Mutating a minibinder against a putative restriction endonuclease

The target is a putative restriction endonuclease domain-containing protein from Cyanophyceae.

Target sequence: MTQAIVTTTETVNNPISSESSISKPEEQLLWASSDLELMPNNGNRYEIINGELYVTRAPHNKHQKTCGRFFTVLDVWSRATKLGEAEIGAGLIFGDNDDVIPDVIWMSKEKYAALIDDTGHFRGAPELVIEVLSSGTDNEKRDRQVKLKLYSNHGVLEYWIADWRTKQIEIYRRENGILKLAMTLFNSDTLTSPLLPEFSCLISQLFE

Starting binder: MTDEIAMLFTKELLLAKFVMYKGGAGTVTFSKGSQERTVNITSDMPLSDIRDEAEAAIEEVVAGAEAEAQ

Structure prediction before any mutation:
């Protein structure tokens, strides 16, 4: 988080009064889920995390293809087992100030029924969240840590971060109330999860 | 005001992050790759000045990110 009102607040030198230089922090206005209803339909993605608004343009075609492949393997498994539902690009609302659009999610039947609202958004934590990196840059990695903390705080059980450039998947699993990195899978590995009994997928199939 | 700034950056593949404060002040930070540039915004700034500063910041971020990709 690199917020800089540096030149207006940090560089002021008041030689007269140290007590008067102790200013009250500016109270930050928090973005709310309802504010997104006012945003233009221009192809941008609007997310709110800890009350801050993040706006990004639609990602690279390979990002989209990778998301589709994650969805497809989860959807096929889910329909065969009837244990849950996969969603692509679904809105998750954890609270008024946390409204995100993860690339792919999976929920058990019970969670699906509990979380879906009458507008078709999900209110709360699915068991599995998958994010596919777009650029793979340091700024995106920083943003991943913000989302990792959000998902961990709200009870997500597994969080997968996929990088189509390196063909790797980082698997975070909930342990002692926190999502922790459990493993990194590479292109030649097989993807499995305790959330998804008998699910198995060659990593290479997700990145072709 | 936020809508105006959001419309400016939609031409590039970058992230814009808005932080607002009571009293009409705020920031918008544009980032791409490892590049970041922050523009300070107040309610009494002319929209044309905000647009000009945002466009300059976006150009710097994009140019820096392209140089990193070389």
């Amino acid at each position: 988080m690199t917020q800089a009102i540096v030149t207006t607040t940090e560089t002021v030198n008041n030689p007269i009064s140290s007590e008067s230089s102790i200013s009250k922090p500016e109270e930050q206005l928090l973005w709310a889920s309802s504010d997104l209803e006012l945003m233009p339909n221009n192809g941008n993605r609007y997310e709110i995390i800890n009350g801050e608004l993040y706006v990004t343009r639609a990602p690279h075609n390979k990002h989209q293809k990778t998301c589709g492949r994650f969805f497809t393997v989860l959807d096929v498994w889910s329909r065969a087992t009837k244990l849950g539902e996969a969603e692509i690009g679904a809105g998750l609302i954890f609270g008024d100030n946390d409204d995100v659009i993860p690339d792919v999610i999976w929920m058990s039947k019970e969670k699906y029924a509990a979380l879906i609202d009458d507008t078709g958004h999900f209110r709360g934590a699915p068991e599995l969240v998958i994010e596919v990196l777009s650029s793979g840059t340091d700024n995106e990695k920083r943003d991943r840590q913000v989302k990792l903390k959000l998902y961990s705080n709200h009870g997500v059980l597994e969080y997968w971060i996929a990088d189509w450039r390196t063909k790797q998947i980082e698997i975070y699993r909930r342990e002692n109330g926190i999502l922790k990195l459990a493993m990194t899978l590479f292109n030649s590995d097989t993807l499995t999860s305790p959330l998804l009994p008998e699910f198995s997928c060659l990593i290479s199939q997700l990145f072709e | 005001m936020t809508d105006e700034i959001a419309m400016l950056f939609t031409k590039e593949l970058l992230l814009a992050k808005f932080v607002m404060y009571k009293g009409g002040a705020g920031t918008v930070t544009f980032s791409k790759g490892s590049q970041e540039r922050t523009v300070n915004i107040t309610s009494d700034m002319p929209l044309s000045d905000i647009r000009d500063e945002a466009e300059a910041a976006i150009e710097e971020v994009v140019a820096g990110a392209e140089a990193e990709a070389q």

All structures and binding changes described here are computed predictions, not measurements.

Round 1. What does Tyr21→Phe do in the binder's first strand? Result: Predicted binding is essentially unchanged, and the starting design remains the incumbent. Tyr21 lies against target Glu26 and Gln28. Phenylalanine keeps the ring without the hydroxyl, so the hydroxyl may matter little, although the variant cannot be placed reliably on the target.

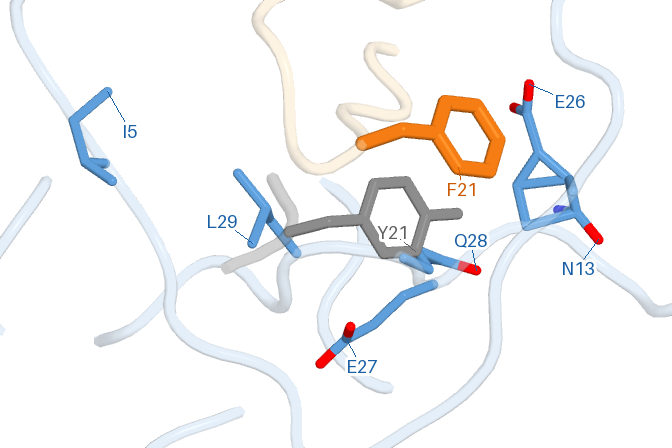
Tyr21→Phe near target Glu26, Glu27 and Gln28, with the old side chain gray, the new one orange and target residues blue. These views use one predicted model apiece and draw its polar contacts as dashes; some don't hold up in repeat predictions, and the text doesn't count them.

Round 2. What follows from Lys17→Ile + Lys22→Leu on the same strand? Result: Computed binding goes down, and neither mutation is kept. Binder Lys17 forms a salt bridge with target Glu52 and rests on Tyr54, while Lys22 pairs with target Glu27 and touches Leu29. The new pose is uncertain, but hydrocarbon side chains cannot form either salt bridge, a plausible reason for the loss.

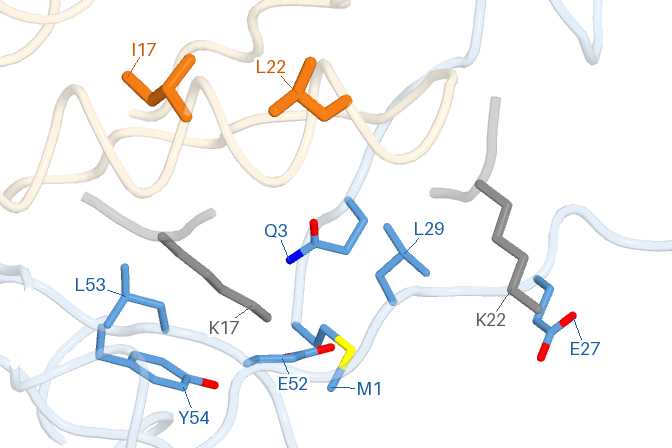
Lys17→Ile + Lys22→Leu laid onto the earlier pose, near target Glu27, Leu29, Glu52 and Tyr54.

Round 3. How does the binder fare with Leu13→His + Lys22→Glu? Result: Predicted binding is reduced, so the incumbent stays. Its loop residue Leu13 leans on target Arg57, and histidine makes that position more polar. Glutamate at position 22 could repel the lysine's former partner, target Glu27. No dependable structure emerges, and either mutation could be responsible.

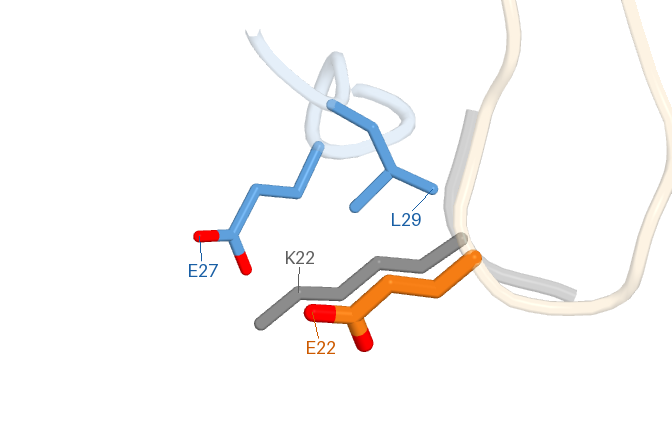
Lys22→Glu overlaid on the earlier pose, with target Glu27 and Leu29.

Round 4. What about Thr10→Ile + Tyr21→Lys? Result: The pair lowers computed binding and is dropped. In the binder's loop, Thr10 touches target Asn44 and hydrogen-bonds through its backbone to Arg57. Isoleucine removes a hydroxyl in these polar surroundings, while lysine removes the ring lying against target Glu26 and Gln28. Where the replacements settle is unclear.

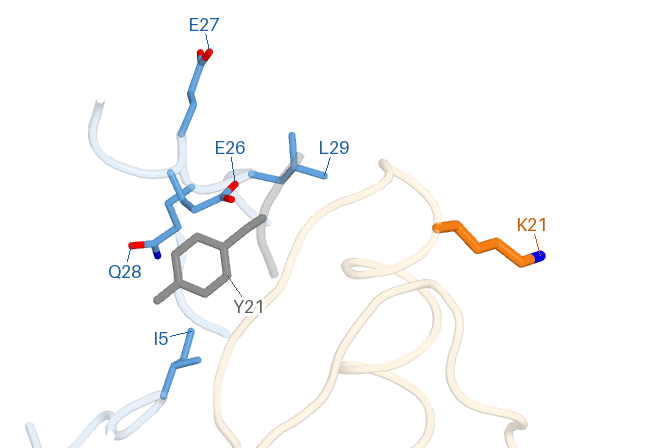
Tyr21→Lys placed on the earlier pose, beside target Glu26, Glu27 and Gln28.

Round 5. What happens with Phe18→Tyr + Val19→Glu, midway along the first strand? Result: Predicted binding is reduced, and the incumbent stands. Phe18 sits among target Trp31, Leu53 and Val55, a hydrophobic patch where a hydroxyl may be costly to bury. Val19 touches target Gln28 and Glu52, so glutamate could bring like charges together. Both explanations are inferred from the incumbent, since the variant's pose is unreliable.

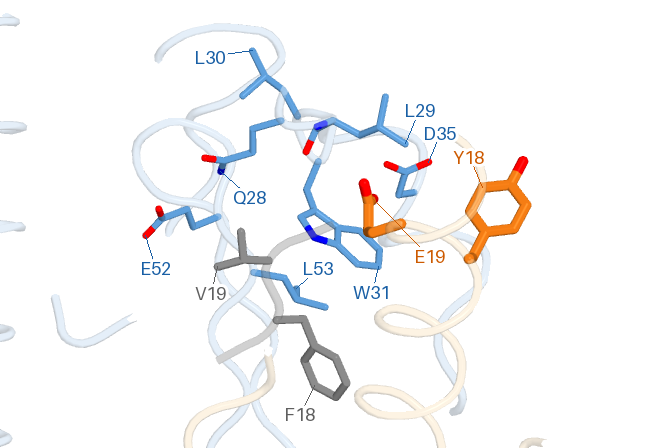
Phe18→Tyr + Val19→Glu laid onto the earlier pose, with target Gln28, Trp31, Glu52 and Leu53.

Round 6. How does Phe9→Met + Glu36→Thr compare? Result: Computed binding goes down, and the pair is set aside. Binder Phe9 rests on target Val55, while Glu36, in the third strand, only grazes target Arg142. Flexible methionine may cover the valine less well than a rigid ring, but the variant has no trustworthy placement and the two effects cannot be separated.

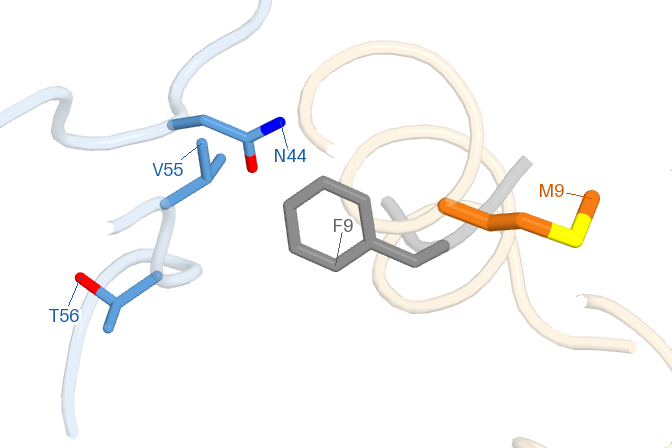
Phe9→Met overlaid on the earlier pose, near target Asn44, Val55 and Thr56.

Round 7. What comes of Phe18→Leu + Val19→Ala? Result: The incumbent stays, as predicted binding is reduced. Both side chains shrink, which probably leaves less surface against target Trp31, Leu53 and Val55 on one face of the strand, and Gln28 and Glu52 on the other. The new contacts are uncertain.

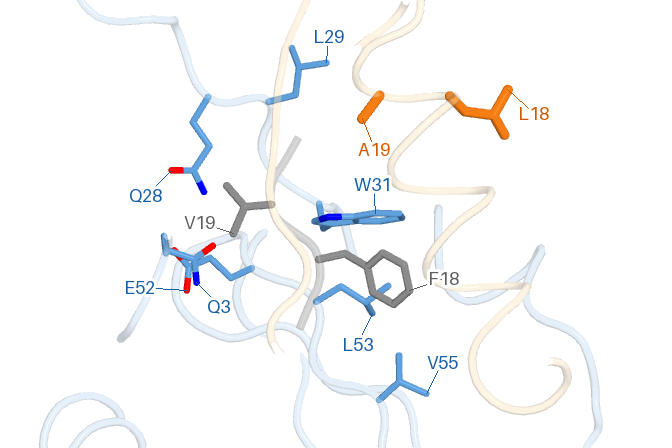
Phe18→Leu + Val19→Ala placed on the earlier pose, among target Gln28, Trp31, Leu53 and Val55.

Round 8. And Glu12→Asp + Phe18→Trp? Result: Computed binding goes down, so neither is carried forward. Binder Glu12 only brushes target Arg57, and aspartate has a shorter reach. Tryptophan keeps position 18 aromatic but may be too bulky beside target Trp31 and Leu53, a possibility the unsettled pose cannot confirm.

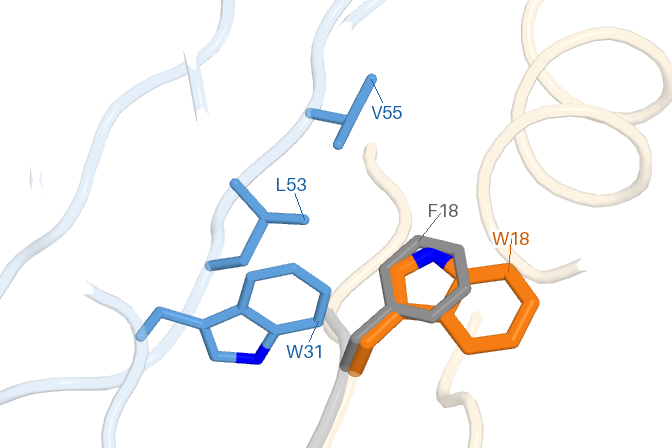
Phe18→Trp laid onto the earlier pose, with target Trp31, Leu53 and Val55.

Round 9. What is the effect of Phe18→Arg + Lys22→Asn? Result: Predicted binding is reduced, and both are discarded. The variant's position is doubtful, but in the incumbent's arrangement arginine would bring a charge into the target's hydrophobic patch. Neutral asparagine would also give up the salt bridge to target Glu27.

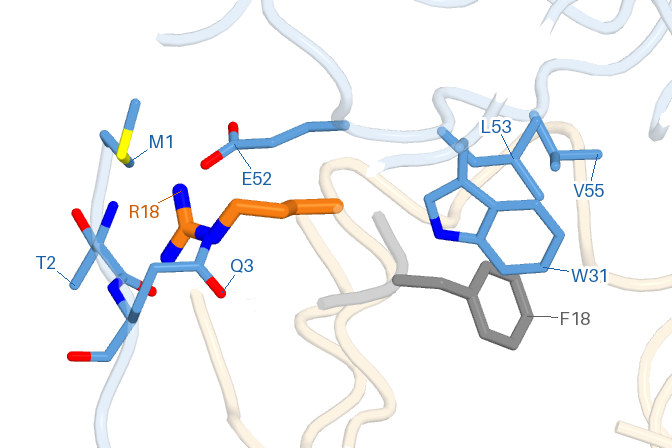
Phe18→Arg overlaid on the earlier pose, near target Trp31, Glu52, Leu53 and Val55.

Round 10. How does Thr10→Leu + Ala25→Ser turn out? Result: Computed binding falls, leaving the incumbent in place. Ala25, in the binder's second strand, has no lasting contact with the target. Leucine may suit the polar surroundings of target Asn44 and Arg57 less well than threonine, but it is not tested alone and its contacts are unknown.

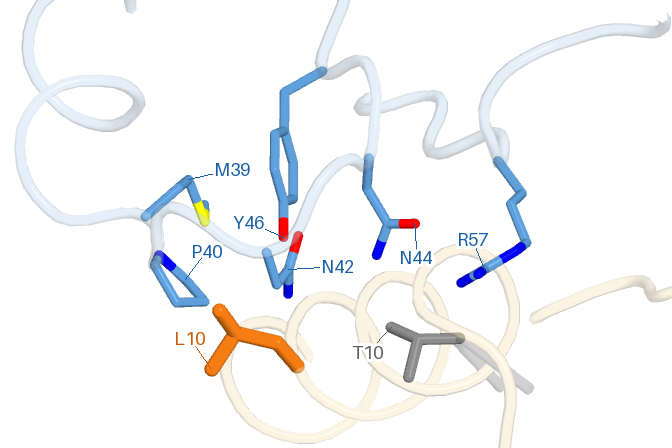
Thr10→Leu placed on the earlier pose, beside target Asn44, Tyr46 and Arg57.

Round 11. What does Val19→Ile do alone? Result: It reduces predicted binding and is not kept. Isoleucine adds just one carbon to the side chain touching target Gln28 and Glu52. The fit there may be sensitive to size, though without a reliable pose the contacts do not explain the loss.

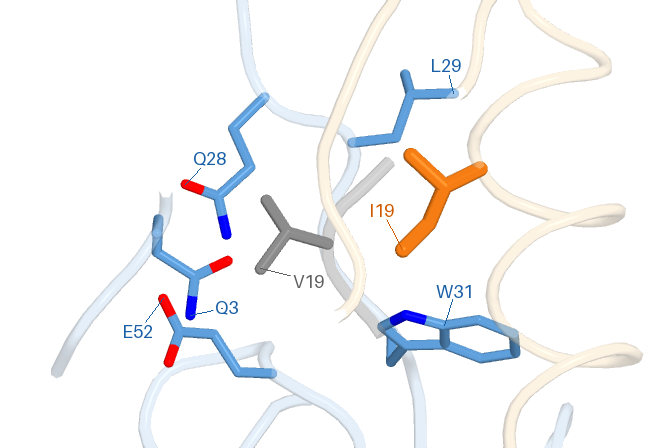
Val19→Ile laid onto the earlier pose, with target Gln28 and Glu52.

Round 12. What about Thr10→Leu + Lys22→Arg? Result: Computed binding goes down, and the incumbent holds. Arginine keeps the positive charge that pairs with target Glu27, though its placement is uncertain. Every variant with a hydrophobic replacement for Thr10 has lost ground, hinting at a polar preference beside target Asn44, but each carries a second mutation.

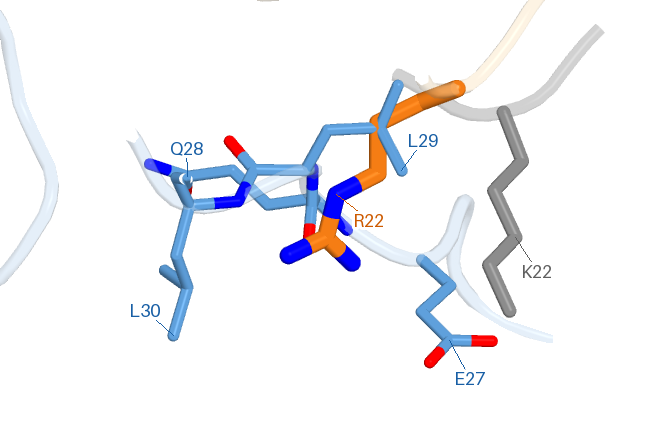
Lys22→Arg overlaid on the earlier pose, near target Glu27 and Leu29.

Round 13. What follows from Val19→Ala + Thr38→Val? Result: Predicted binding is reduced, and the starting design is still the incumbent. Binder Thr38, in the third strand, makes no consistent target contact. The variant cannot be positioned with confidence, but alanine may be too short to reach target Gln28 and Glu52. Alongside round 11, this suggests that valine's size suits the site, although an effect of Thr38→Val cannot be excluded.

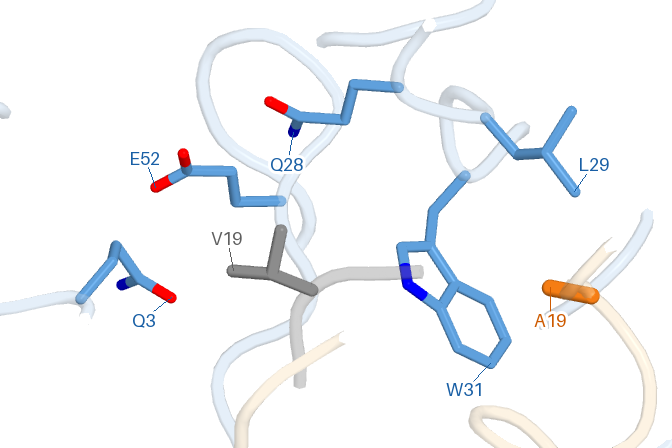
Val19→Ala placed on the earlier pose, beside target Gln28 and Glu52.

Round 14. How does the binder fare with Lys11→Glu + Met20→Lys? Result: Computed binding goes up sharply, and this variant becomes the incumbent. Lys20 keeps methionine's backbone hydrogen bond to target Leu29 and its contact with Trp31, while adding packing against Leu29 and a salt bridge to Asp35. Lysine seems suited here because its hydrocarbon stem can cover nonpolar surface while its charged tip reaches the acid. Glu11 grazes target Arg57, whereas Lys11 has no regular partner.

The pose also shifts. Binder Phe9 now reaches target Arg57, binder Glu12 touches target His60 and hydrogen-bonds to its backbone, and binder Thr10 loses its bond to Arg57. The gain cannot be assigned to either mutation alone.

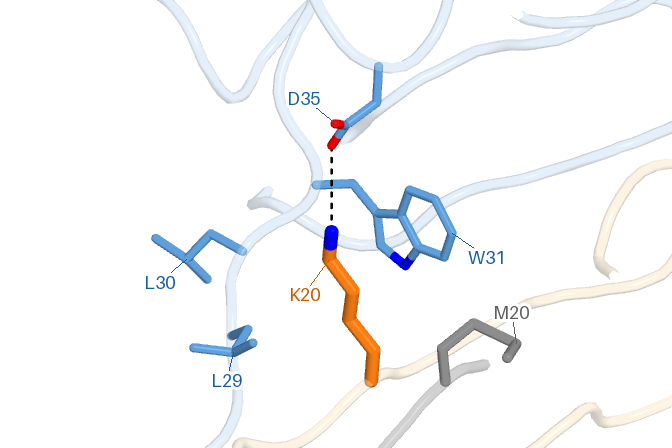
Met20→Lys with target Leu29, Trp31 and Asp35.

Round 15. What does Phe9→Tyr do in the binder's loop? Result: Predicted binding is greatly reduced, so phenylalanine stays. In the incumbent, its ring lies across target Val55, Thr56 and Arg57. The variant adopts a different pose in which Tyr9 has no persistent target contact, suggesting that the original site accommodates an added hydroxyl poorly.

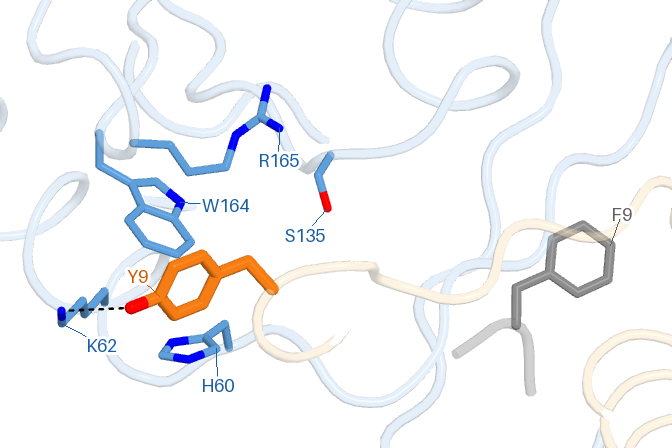
Phe9→Tyr with the old binder laid onto the new pose, showing target His60, Lys62, Ser135, Trp164 and Arg165.

Round 16. What happens with Tyr21→Lys alone? Result: Computed binding drops steeply, and the mutation is rejected. Tyr21 spans target Glu26, Glu27 and Gln28, whereas lysine touches only Glu26. Binder Glu12 also loses its hydrogen bond to target His60. A positive charge near these acids apparently cannot make up for the ring's broad surface.

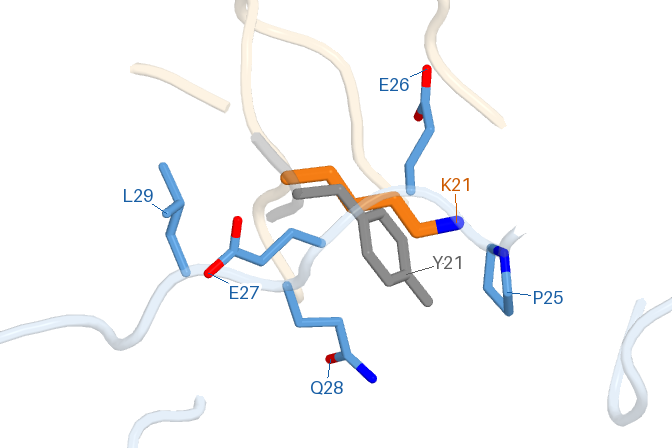
Tyr21→Lys beside target Glu26, Glu27 and Gln28.

Round 17. What is the effect of Leu13→Asp in the loop? Result: Predicted binding is improved, and Asp13 joins the incumbent. In the pose inherited from round 14, Leu13 rests against target Ser134 and Ser135. Aspartate hydrogen-bonds to Ser135, forms a salt bridge with target Arg165 and bonds through its backbone to target Asn139. A short acid probably matches this polar site better than a hydrocarbon does.

Elsewhere, binder Leu15 gains contact with target Asp138 and Asn139, and binder Ser31 hydrogen-bonds to Asp138. In exchange, hydrogen bonds are lost from binder Glu12 to target His60 and from the backbones of binder Gly33 and Gln35 to Asn139.

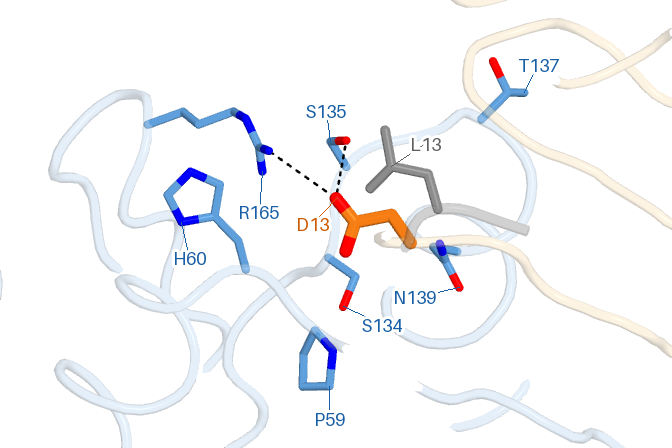
Leu13→Asp among target Ser134, Ser135, Asn139 and Arg165.

Round 18. How does Tyr21→Arg + Gly26→Met compare? Result: Computed binding goes up, and both mutations are kept. Arg21 gives up tyrosine's contacts with target Glu27 and Gln28, but lies against Pro25 and Glu26 and hydrogen-bonds to the Glu26 backbone. Its flat guanidinium group may replace a ring better than lysine's tip can. In the second strand, Met26 reaches target Trp31, where glycine has no side chain to offer. Either mutation, or both, could supply the gain.

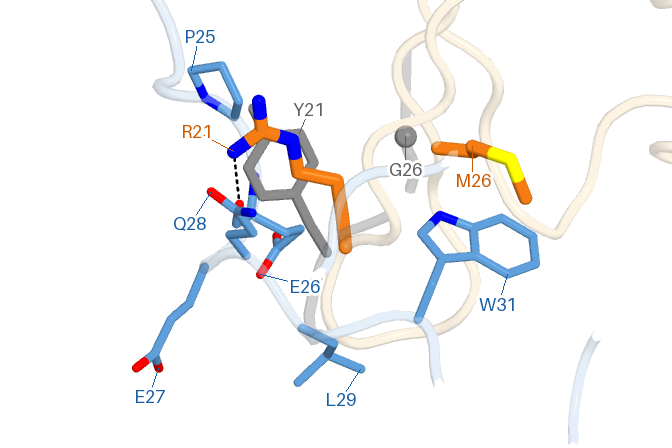
Tyr21→Arg + Gly26→Met with target Pro25, Glu26 and Trp31.

The best design overall is the round 18 variant, carrying Lys11→Glu + Leu13→Asp + Met20→Lys + Tyr21→Arg + Gly26→Met. Its predicted binding is greatly improved over the start, and its interface is modelled with confidence.

Final binder: MTDEIAMLFTEEDLLAKFVKRKGGAMTVTFSKGSQERTVNITSDMPLSDIRDEAEAAIEEVVAGAEAEAQ

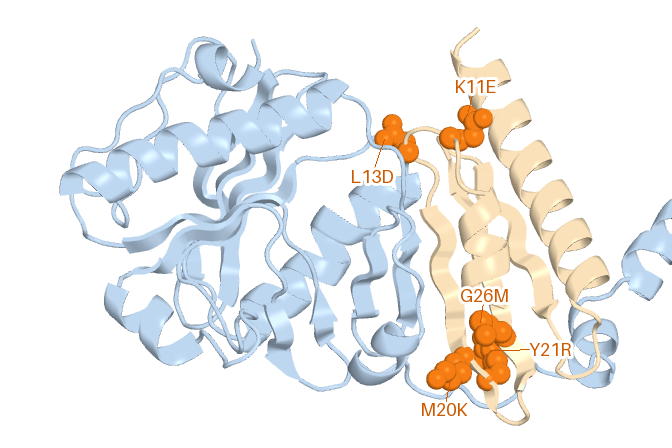
The whole final complex, with the target pale blue, the binder pale orange and side chains that differ from the start as orange spheres.

What does this target want from a binder? The predictions favor a strand whose backbone pairs with the target's, through binder positions 16, 18, 20 and 22 to target Val55, Leu53, Leu29 and Glu27, respectively. Nonpolar side chains cover the adjoining surface: Phe18 on target Trp31, Leu53 and Val55, Phe9 on target Val55 through Arg57, Leu15 on target Tyr54 and Thr56, and Met26 on target Trp31.

Around these, the predictions favor complementary charges, with binder Lys17, Lys20 and Asp13 facing target Glu52, Asp35 and Arg165, respectively. Position 19 does best with valine, and position 21 appears to suit a flat group, either a ring or arginine, which is tested only alongside Met26.

The clearest things to avoid are tyrosine at 9, lysine at 21 and isoleucine at 19, each of which reduces predicted binding by itself. Replacing Thr10, Phe18 or Lys22 also accompanies a predicted loss every time, though that evidence comes only from paired mutations, and Lys22 retains just its backbone bond in the final complex.